The target is a DUF465 domain-containing protein from Betaproteobacteria.

Target sequence (its residues carry no prefix): MSNKSHLFPEYRELINELKASDSDFLEIFKQHDELDQQIRNMEHGTERGAHIEIENMKKEKLLLKDALYASLRKASAN

Starting antibody Fv (heavy chain H: and light chain L:, each numbered sequentially): VH: QVQLVQSGSEVKKPGASVTVSCKASGYTFTKKSMHWVRQAPGQGLEWIGWILPKRGITNYGQKFEDRVSMTRETSISTAYMELRSLRSDDTAVYYCLTKYLDEDQYIAYWGQGTLVTVSS VL: DIQMTQSPSTLSASVGDRVTITCRASQTISKYVAWYQQKPGKAPNILIYKASNLQNGVPARFSGGGSGTEFTLTISGLQPDDFATYYCQQSLAALLTFGQGTKVEIK

Predicted structure:
């Protein structure tokens, strides 16, 4: 949980509002966060994982990151 | 219980604008995103955009960016969608909807729909 | 943007049939697809979320599958209530992108 607040720091306020109000965004954000933590645990030796498993998790994490960015970049305040 | 009640049908000429309203009840309006979707006669569903009612932040589909404005009035729990420079292919039923996750179930509430007819 | 392409556009079937509807995404969307049912004059209702998870209250004859770019909705033992139009929708981005729909008609 500790370092996720700097994912797209320029969108911090929008991220907080979307997490609170949009279920699809919240789900994708939670999944990205969970994958990020699992990858860190495996790479720092807290959990064991095969190299191919870690690689696949990183690919999924990037997919989720790109989706979060797509949701954010076209938003505007009125 | 949650309800989304939309304004009545509209008939417009090409070049005009239309505003559809969507009044929410049964939940905290400022805590849920509001989407707008349309469906032309005999066609599929087409997403227009969303608004986050708390601060009025919007995100529009690329097709609509230049012609749509979404707003809200939080004091009466009402969302608005304005579509400008109307063309005949804008004839459709326009829906508001809100989606959220409750105890691992997707909840979707749709307004009753508003028919907008654009004819020359 | 992610495009969702359904096939077939129209499907004729009889009560009791097994029918399969396919949805293809223009890029990988992992498991993040939902399926909706729409009857004439009504708003759509969600059936399946995250490719294979059945929404509460949806009959067990509905099932979903697939991952990546190819997804299916299957109705095993078609019932009279199932003659409707079905849409897939990507749920990876907070943008709602729908397929063009598949109308399931009485043969």
């Amino acid at each position: 949980m500790s370092n996720k607040s700097h994912l797209f720091p320029e969108y911090r306020e929008l991220i907080n509002e979307l997490k609170a109000s949009d279920s699809d965004f919240l789900e994708i954000f939670k999944q990205h966060d969970e994958l990020d933590q699992q990858i860190r645990n495996m790479e720092h030796g807290t959990e064991r994982g095969a190299h191919i498993e870690i690689e696949n998790m990183k690919k999924e994490k990037l997919l989720l990151k790109d989706a979060l960015y797509a949701s954010l970049r076209k938003a505007s305040a009125n | 219980q949650v309800q989304l009640v939309q304004s009545g049908s509209e008939v417009k000429k090409p070049g005009a604008s239309v505003t559809v309203s969507c009044k929410a009840s049964g939940y905290t309006f400022t805590k849920k995103s509001m989407h707008w979707v349309r469906q032309a006669p005999g066609q599929g569903l087409e997403w227009i955009g969303w608004i986050l009612p708390k601060r009025g932040i919007t995100n529009y589909g690329q097709k609509f960016e230049d012609r749509v404005s979404m707003t809200r009035e939080t004091s009466i729990s009402t969302a608005y969608m304005e579509l400008r420079s109307l063309r005949s292919d804008d004839t459709a039923v326009y829906y508001c909807l809100t989606k959220y996750l409750d105890e691992d179930q997707y909840i979707a509430y749709w307004g009753q729909g508003t028919l907008v007819t654009v004819s020359s | 943007d992610i495009q969702m392409t359904q096939s077939p556009s129209t499907l004729s079937a009889s009560v009791g049939d097994r029918v399969t509807i396919t949805c293809r995404a223009s890029q990988t969307i992992s498991k993040y697809v939902a399926w909706y049912q729409q009857k004439p004059g009504k708003a759509p209702n969600i059936l399946i979320y995250k490719a294979s998870n059945l929404q509460n209250g949806v009959p067990a004859r509905f099932s979903g599958g697939g991952s990546g770019t190819e997804f299916t909705l299957t109705i095993s033992g078609l019932q009279p209530d199932d003659f409707a139009t079905y849409y897939c929708q990507q749920s990876l981005a907070a943008l709602l992108t729908f397929g063009q729909g598949t109308k399931v008609e009485i043969k």

Nothing here was measured: every structure and outcome is a computed prediction.

Does the first step, H:Y100M in CDR-H3, improve or worsen binding to the target?

Prediction: Neither; it looks neutral. H:Tyr100 only grazes Ser23, and methionine does the same, so the aromatic ring seems to contribute little. Nearby, H:Tyr106 gains contacts with Ser23 and Glu27, without a net benefit. The starting design stays in place.

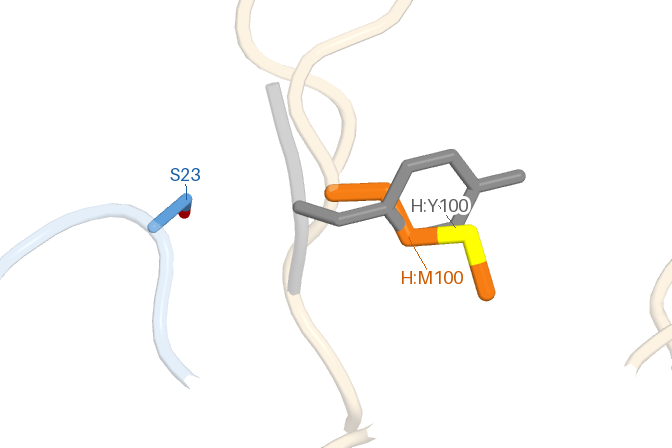
H:Y100M beside Ser23, with the old side chain in gray, the new one in orange and target residues in blue. Each close-up shows one of several predicted models, with close polar atoms joined by dashes; the description keeps to bonds found in a majority of the models.

How does the L:S30G variant, altered in CDR-L1, bind compared with the best design so far?

Prediction: It binds more weakly. L:Ser30 hydrogen-bonds to Glu60 on a target helix, whereas glycine merely brushes Leu63. Removing the side chain probably leaves this spot unfilled and may loosen the loop. Serine stays.

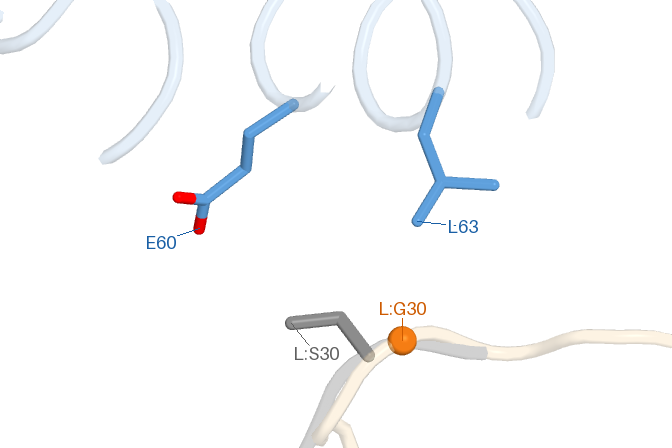
L:S30G with Glu60 and Leu63.

Would L:Y32F, also in CDR-L1, tend to improve or spoil binding?

Prediction: It tends to improve it. L:Tyr32 rests against Ile28 and Leu64; phenylalanine keeps both and adds Glu27 and Gln31. Without its hydroxyl, the ring may settle more easily onto this partly hydrophobic helical surface. L:Leu92 also reaches Ile28, although H:Ser33 and H:His35 lose their hydrogen bonds to Asp22. The substitution is carried forward.

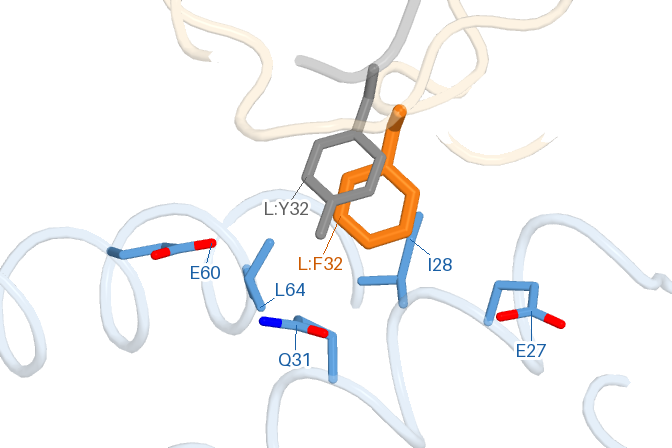
L:Y32F among Glu27, Ile28, Gln31, Glu60 and Leu64.

Is H:R55N, in CDR-H2, worth synthesizing if the goal is tighter binding?

Prediction: Probably not; binding looks unchanged. H:Arg55 lies against Glu17 and forms a salt bridge with it, while the shorter, neutral asparagine hardly reaches it. Neighbouring H:Lys54 takes up a salt bridge to Glu17, which may offset the loss. Arginine is retained.

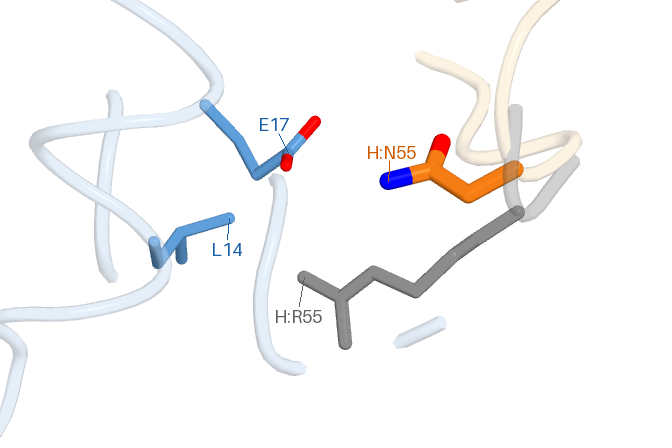
H:R55N near Leu14 and Glu17.

Can you tell whether H:I57A, in the same loop, strengthens or weakens binding?

Prediction: It does neither. H:Ile57 contacts Ala75 and Asn78 at the target's C-terminal end, and alanine keeps only Ala75. H:Thr58 loses its hydrogen bonds to Asn78, but the two heavy-chain bonds to Asp22 return. These changes may cancel, and the substitution is not kept.

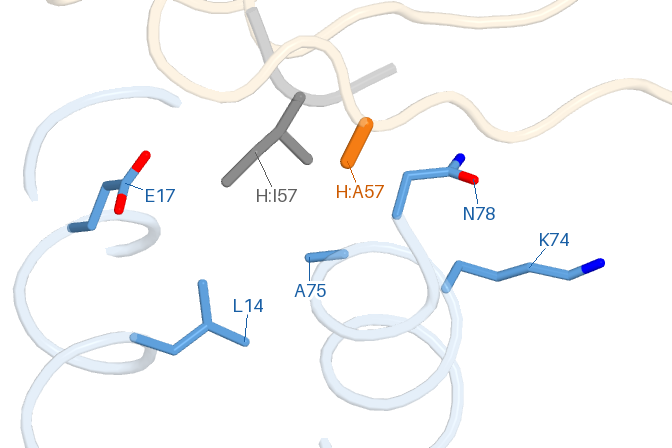
H:I57A with Leu14, Glu17, Lys74, Ala75 and Asn78.

How does H:R55Y compare with the best design so far?

Prediction: It binds more weakly. Tyrosine still lies against Glu17 but cannot form arginine's salt bridge. Unlike the asparagine variant, this one gains no replacement bridge from H:Lys54, which suggests that Glu17 is best met by a positive charge from somewhere in this loop. Arginine stays.

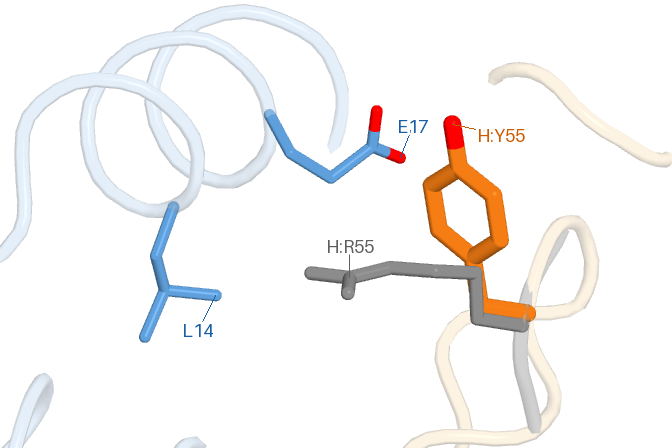
H:R55Y near Leu14 and Glu17.

Is H:L52F, another CDR-H2 substitution, likely to help or harm binding?

Prediction: It is likely to harm it. H:Leu52 makes a hydrophobic contact with Leu18, whereas phenylalanine meets the polar Glu17 and Ser21 instead. The larger ring probably fits poorly against Leu18, and a new salt bridge from H:Lys54 to Glu17 does not rescue it. Leucine is kept.

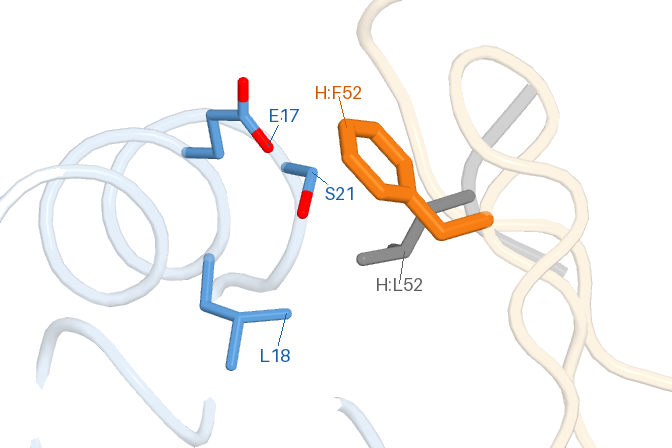
H:L52F with Glu17, Leu18 and Ser21.

Would L:F32L be worth making in pursuit of tighter binding?

Prediction: No, it probably binds far worse. Leucine holds on to Glu27 and Ile28 but loses Gln31 and Leu64, and the hydrogen bond from L:Ser30 to Glu60 disappears. Hydrophobicity alone seems insufficient: an aromatic ring appears necessary to span Ile28 and Leu64 on their separate helices. Phenylalanine remains.

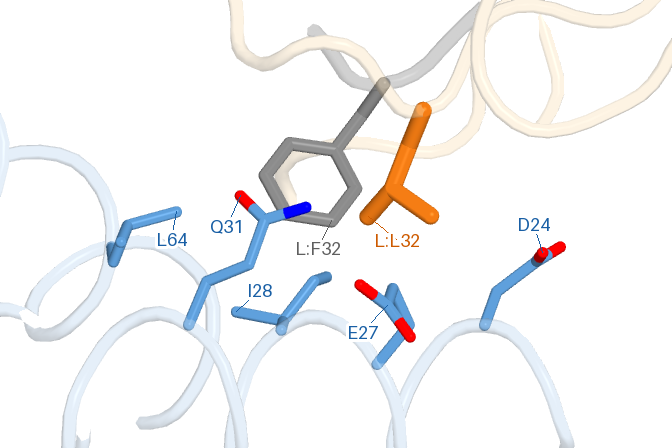
L:F32L among Asp24, Glu27, Ile28, Gln31 and Leu64.

Does H:Y106F, in CDR-H3, improve or worsen binding?

Prediction: It improves it. In the best design so far, H:Tyr106 packs against Ser23 alone; phenylalanine adds Glu27. Dropping the hydroxyl may let the ring lie closer along the helix, where glutamate's methylene groups offer some nonpolar surface. This substitution joins L:Y32F and is carried forward.

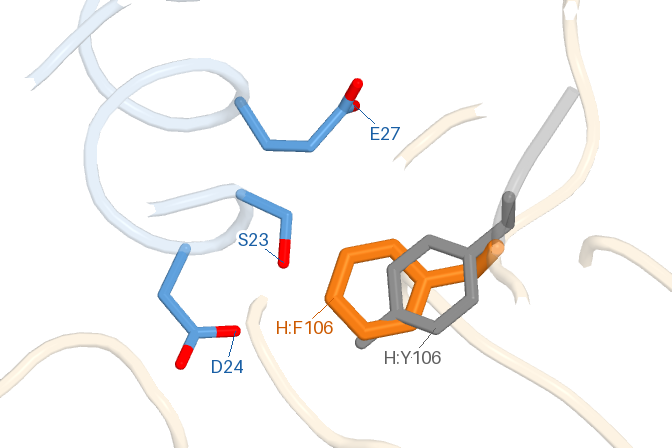
H:Y106F beside Ser23, Asp24 and Glu27.

How does the H:S33L variant, altered in CDR-H1, bind relative to the best design so far?

Prediction: It binds much more weakly. H:Ser33 makes two hydrogen bonds to the backbone of Ser21, one from its own backbone and one from its hydroxyl. Leucine keeps only the first and presses against the loop residue Asp22. A bulky nonpolar group probably suits this polar spot badly, and H:Leu101 also loses contact with Leu26. Serine stays.

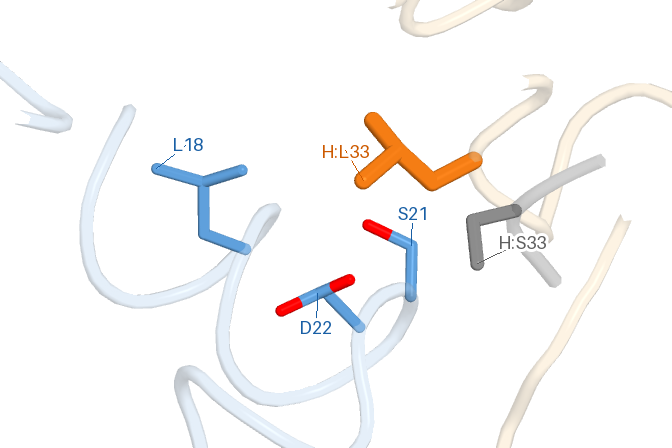
H:S33L with Leu18, Ser21 and Asp22.

Would L:A94D, in CDR-L3, tend to benefit or spoil binding?

Prediction: It tends to spoil it. L:Ala94 only skims Ser71. Aspartate comes loosely alongside Ala70, Ser71 and Lys74 but forms no salt bridge, while H:Phe106 loses Ser23. An unpaired charge at the interface may be the cost, though such light contacts do not settle the cause. Alanine is retained.

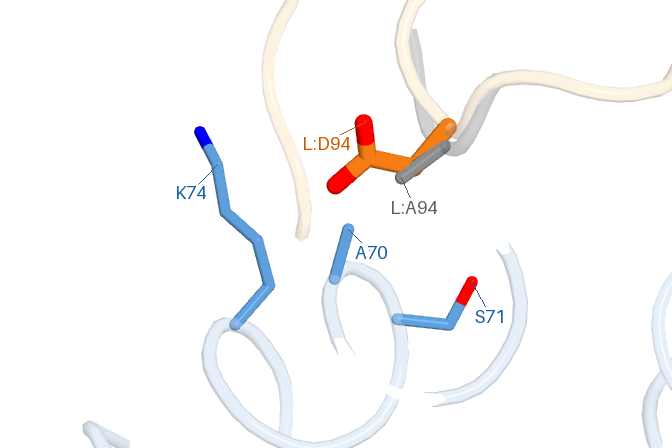
L:A94D near Ala70, Ser71 and Lys74.

If tighter binding is the aim, is H:K32Q in CDR-H1 worth synthesizing?

Prediction: Probably not; binding looks much the same. H:Lys32 donates a hydrogen bond to the backbone of Ala20, which glutamine gives up for a faint contact with Ser21. H:Leu52 gains contact with Ser21 too. The lysine's bond appears dispensable, but with nothing gained overall, the substitution is left out.

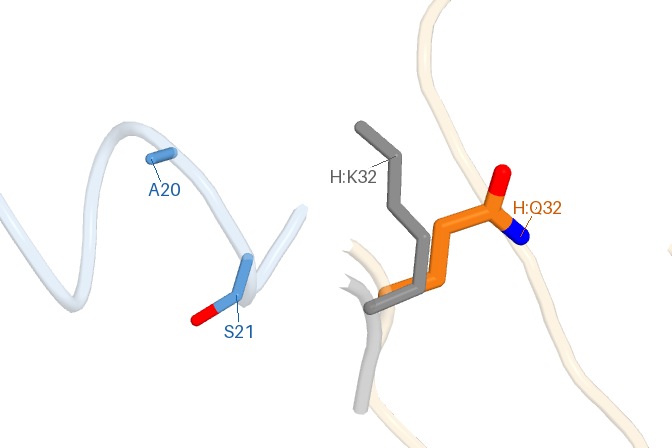
H:K32Q beside Ala20 and Ser21.

Can you say whether L:L92I, in CDR-L3, makes binding better or worse?

Prediction: Neither; it looks neutral. L:Leu92 covers Ile28, Leu63 and Ala67, and isoleucine retains the last two. This hydrophobic patch seems to accept either branching pattern, even without the Ile28 contact. Leucine stays.

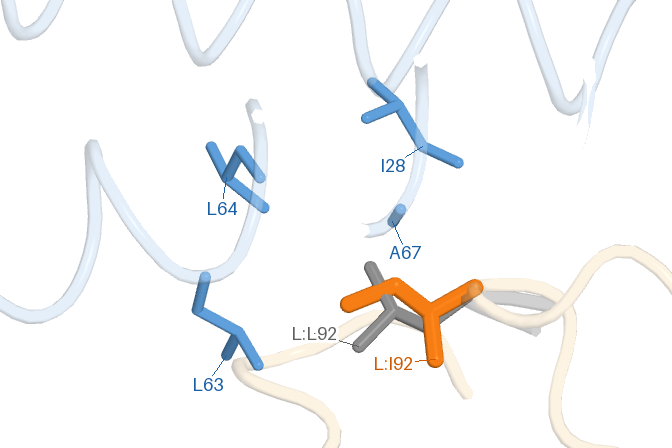
L:L92I among Ile28, Leu63, Leu64 and Ala67.

How does H:K99D, in CDR-H3, bind compared with the best design so far?

Prediction: It binds far more weakly. H:Lys99 forms a salt bridge with Asp24. With aspartate, no reliable bound arrangement emerges, so its contacts cannot be described. The likely cause is that an attractive charge pair becomes two repelling carboxylates. Lysine is kept.

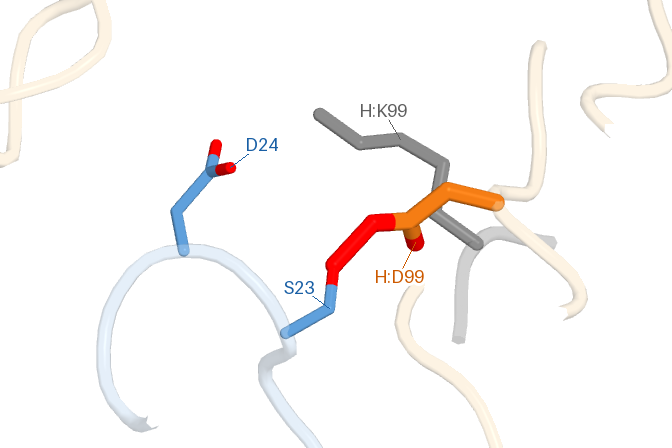
H:K99D near Ser23 and Asp24.

Is L:S30V likely to improve or impair binding?

Prediction: It seems to do neither. L:Ser30 both touches Glu60 and hydrogen-bonds to it; valine preserves the touch without the bond. Since glycine fared worse, having a small side chain against Glu60 may matter more than the hydrogen bond itself. Serine remains.

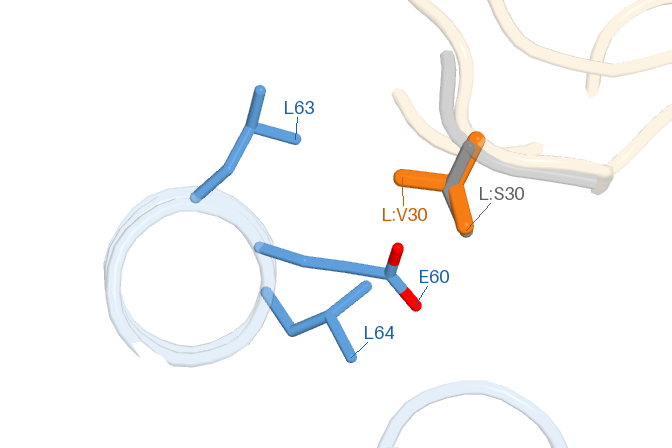
L:S30V with Glu60, Leu63 and Leu64.

Is L:F32Y worth making for tighter binding?

Prediction: No, it probably binds worse. Tyrosine keeps Ile28, Gln31 and Leu64 but loses Glu27, and L:Ser30 no longer packs against Glu60. The heavy-chain hydrogen bonds to Asp22 reappear without making up the difference. This agrees with the earlier step at this position: the site seems to prefer a ring without a hydroxyl, with or without H:Y106F. Phenylalanine stays.

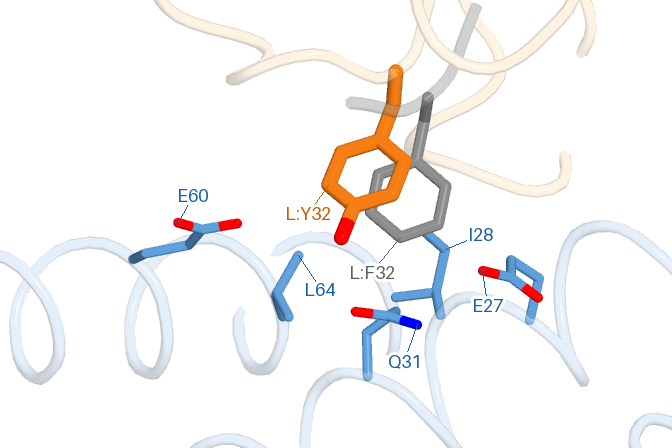
L:F32Y among Glu27, Ile28, Gln31, Glu60 and Leu64.

The best design overall carries L:Y32F and H:Y106F. It is predicted to bind better than the starting design, with moderate confidence in the modelled interface.

Final sequence: VH: QVQLVQSGSEVKKPGASVTVSCKASGYTFTKKSMHWVRQAPGQGLEWIGWILPKRGITNYGQKFEDRVSMTRETSISTAYMELRSLRSDDTAVYYCLTKYLDEDQFIAYWGQGTLVTVSS VL: DIQMTQSPSTLSASVGDRVTITCRASQTISKFVAWYQQKPGKAPNILIYKASNLQNGVPARFSGGGSGTEFTLTISGLQPDDFATYYCQQSLAALLTFGQGTKVEIK

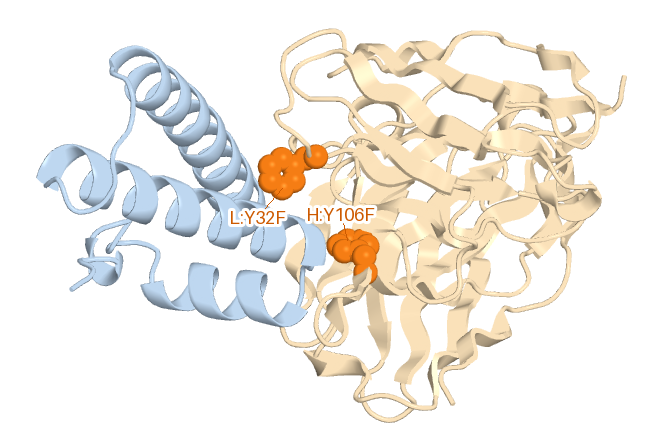
The whole final complex, with the target in pale blue, the binder in pale orange and the side chains that differ from the start as orange spheres.

For this target, the predictions favor phenylalanine at L:32, spanning Glu27, Ile28, Gln31 and Leu64, and at H:106, along Ser23 and Glu27. They also favor a positive charge at H:99 facing Asp24, and a small hydrogen-bonding residue at H:33 against the backbone of Ser21. Supporting these are leucine at H:52 on Leu18, a CDR-H2 positive charge for Glu17, serine or valine at L:30 against Glu60, and leucine or isoleucine at L:92 on Leu63 and Ala67. Positions H:32, H:57 and H:100 look more tolerant, though each was tried with only one alternative.

The largest predicted losses come from reversing the charge at H:99, putting leucine at H:33 and giving up the ring at L:32. The predictions also argue against tyrosine at L:32, H:106 or H:55, phenylalanine at H:52, glycine at L:30 and aspartate at L:94.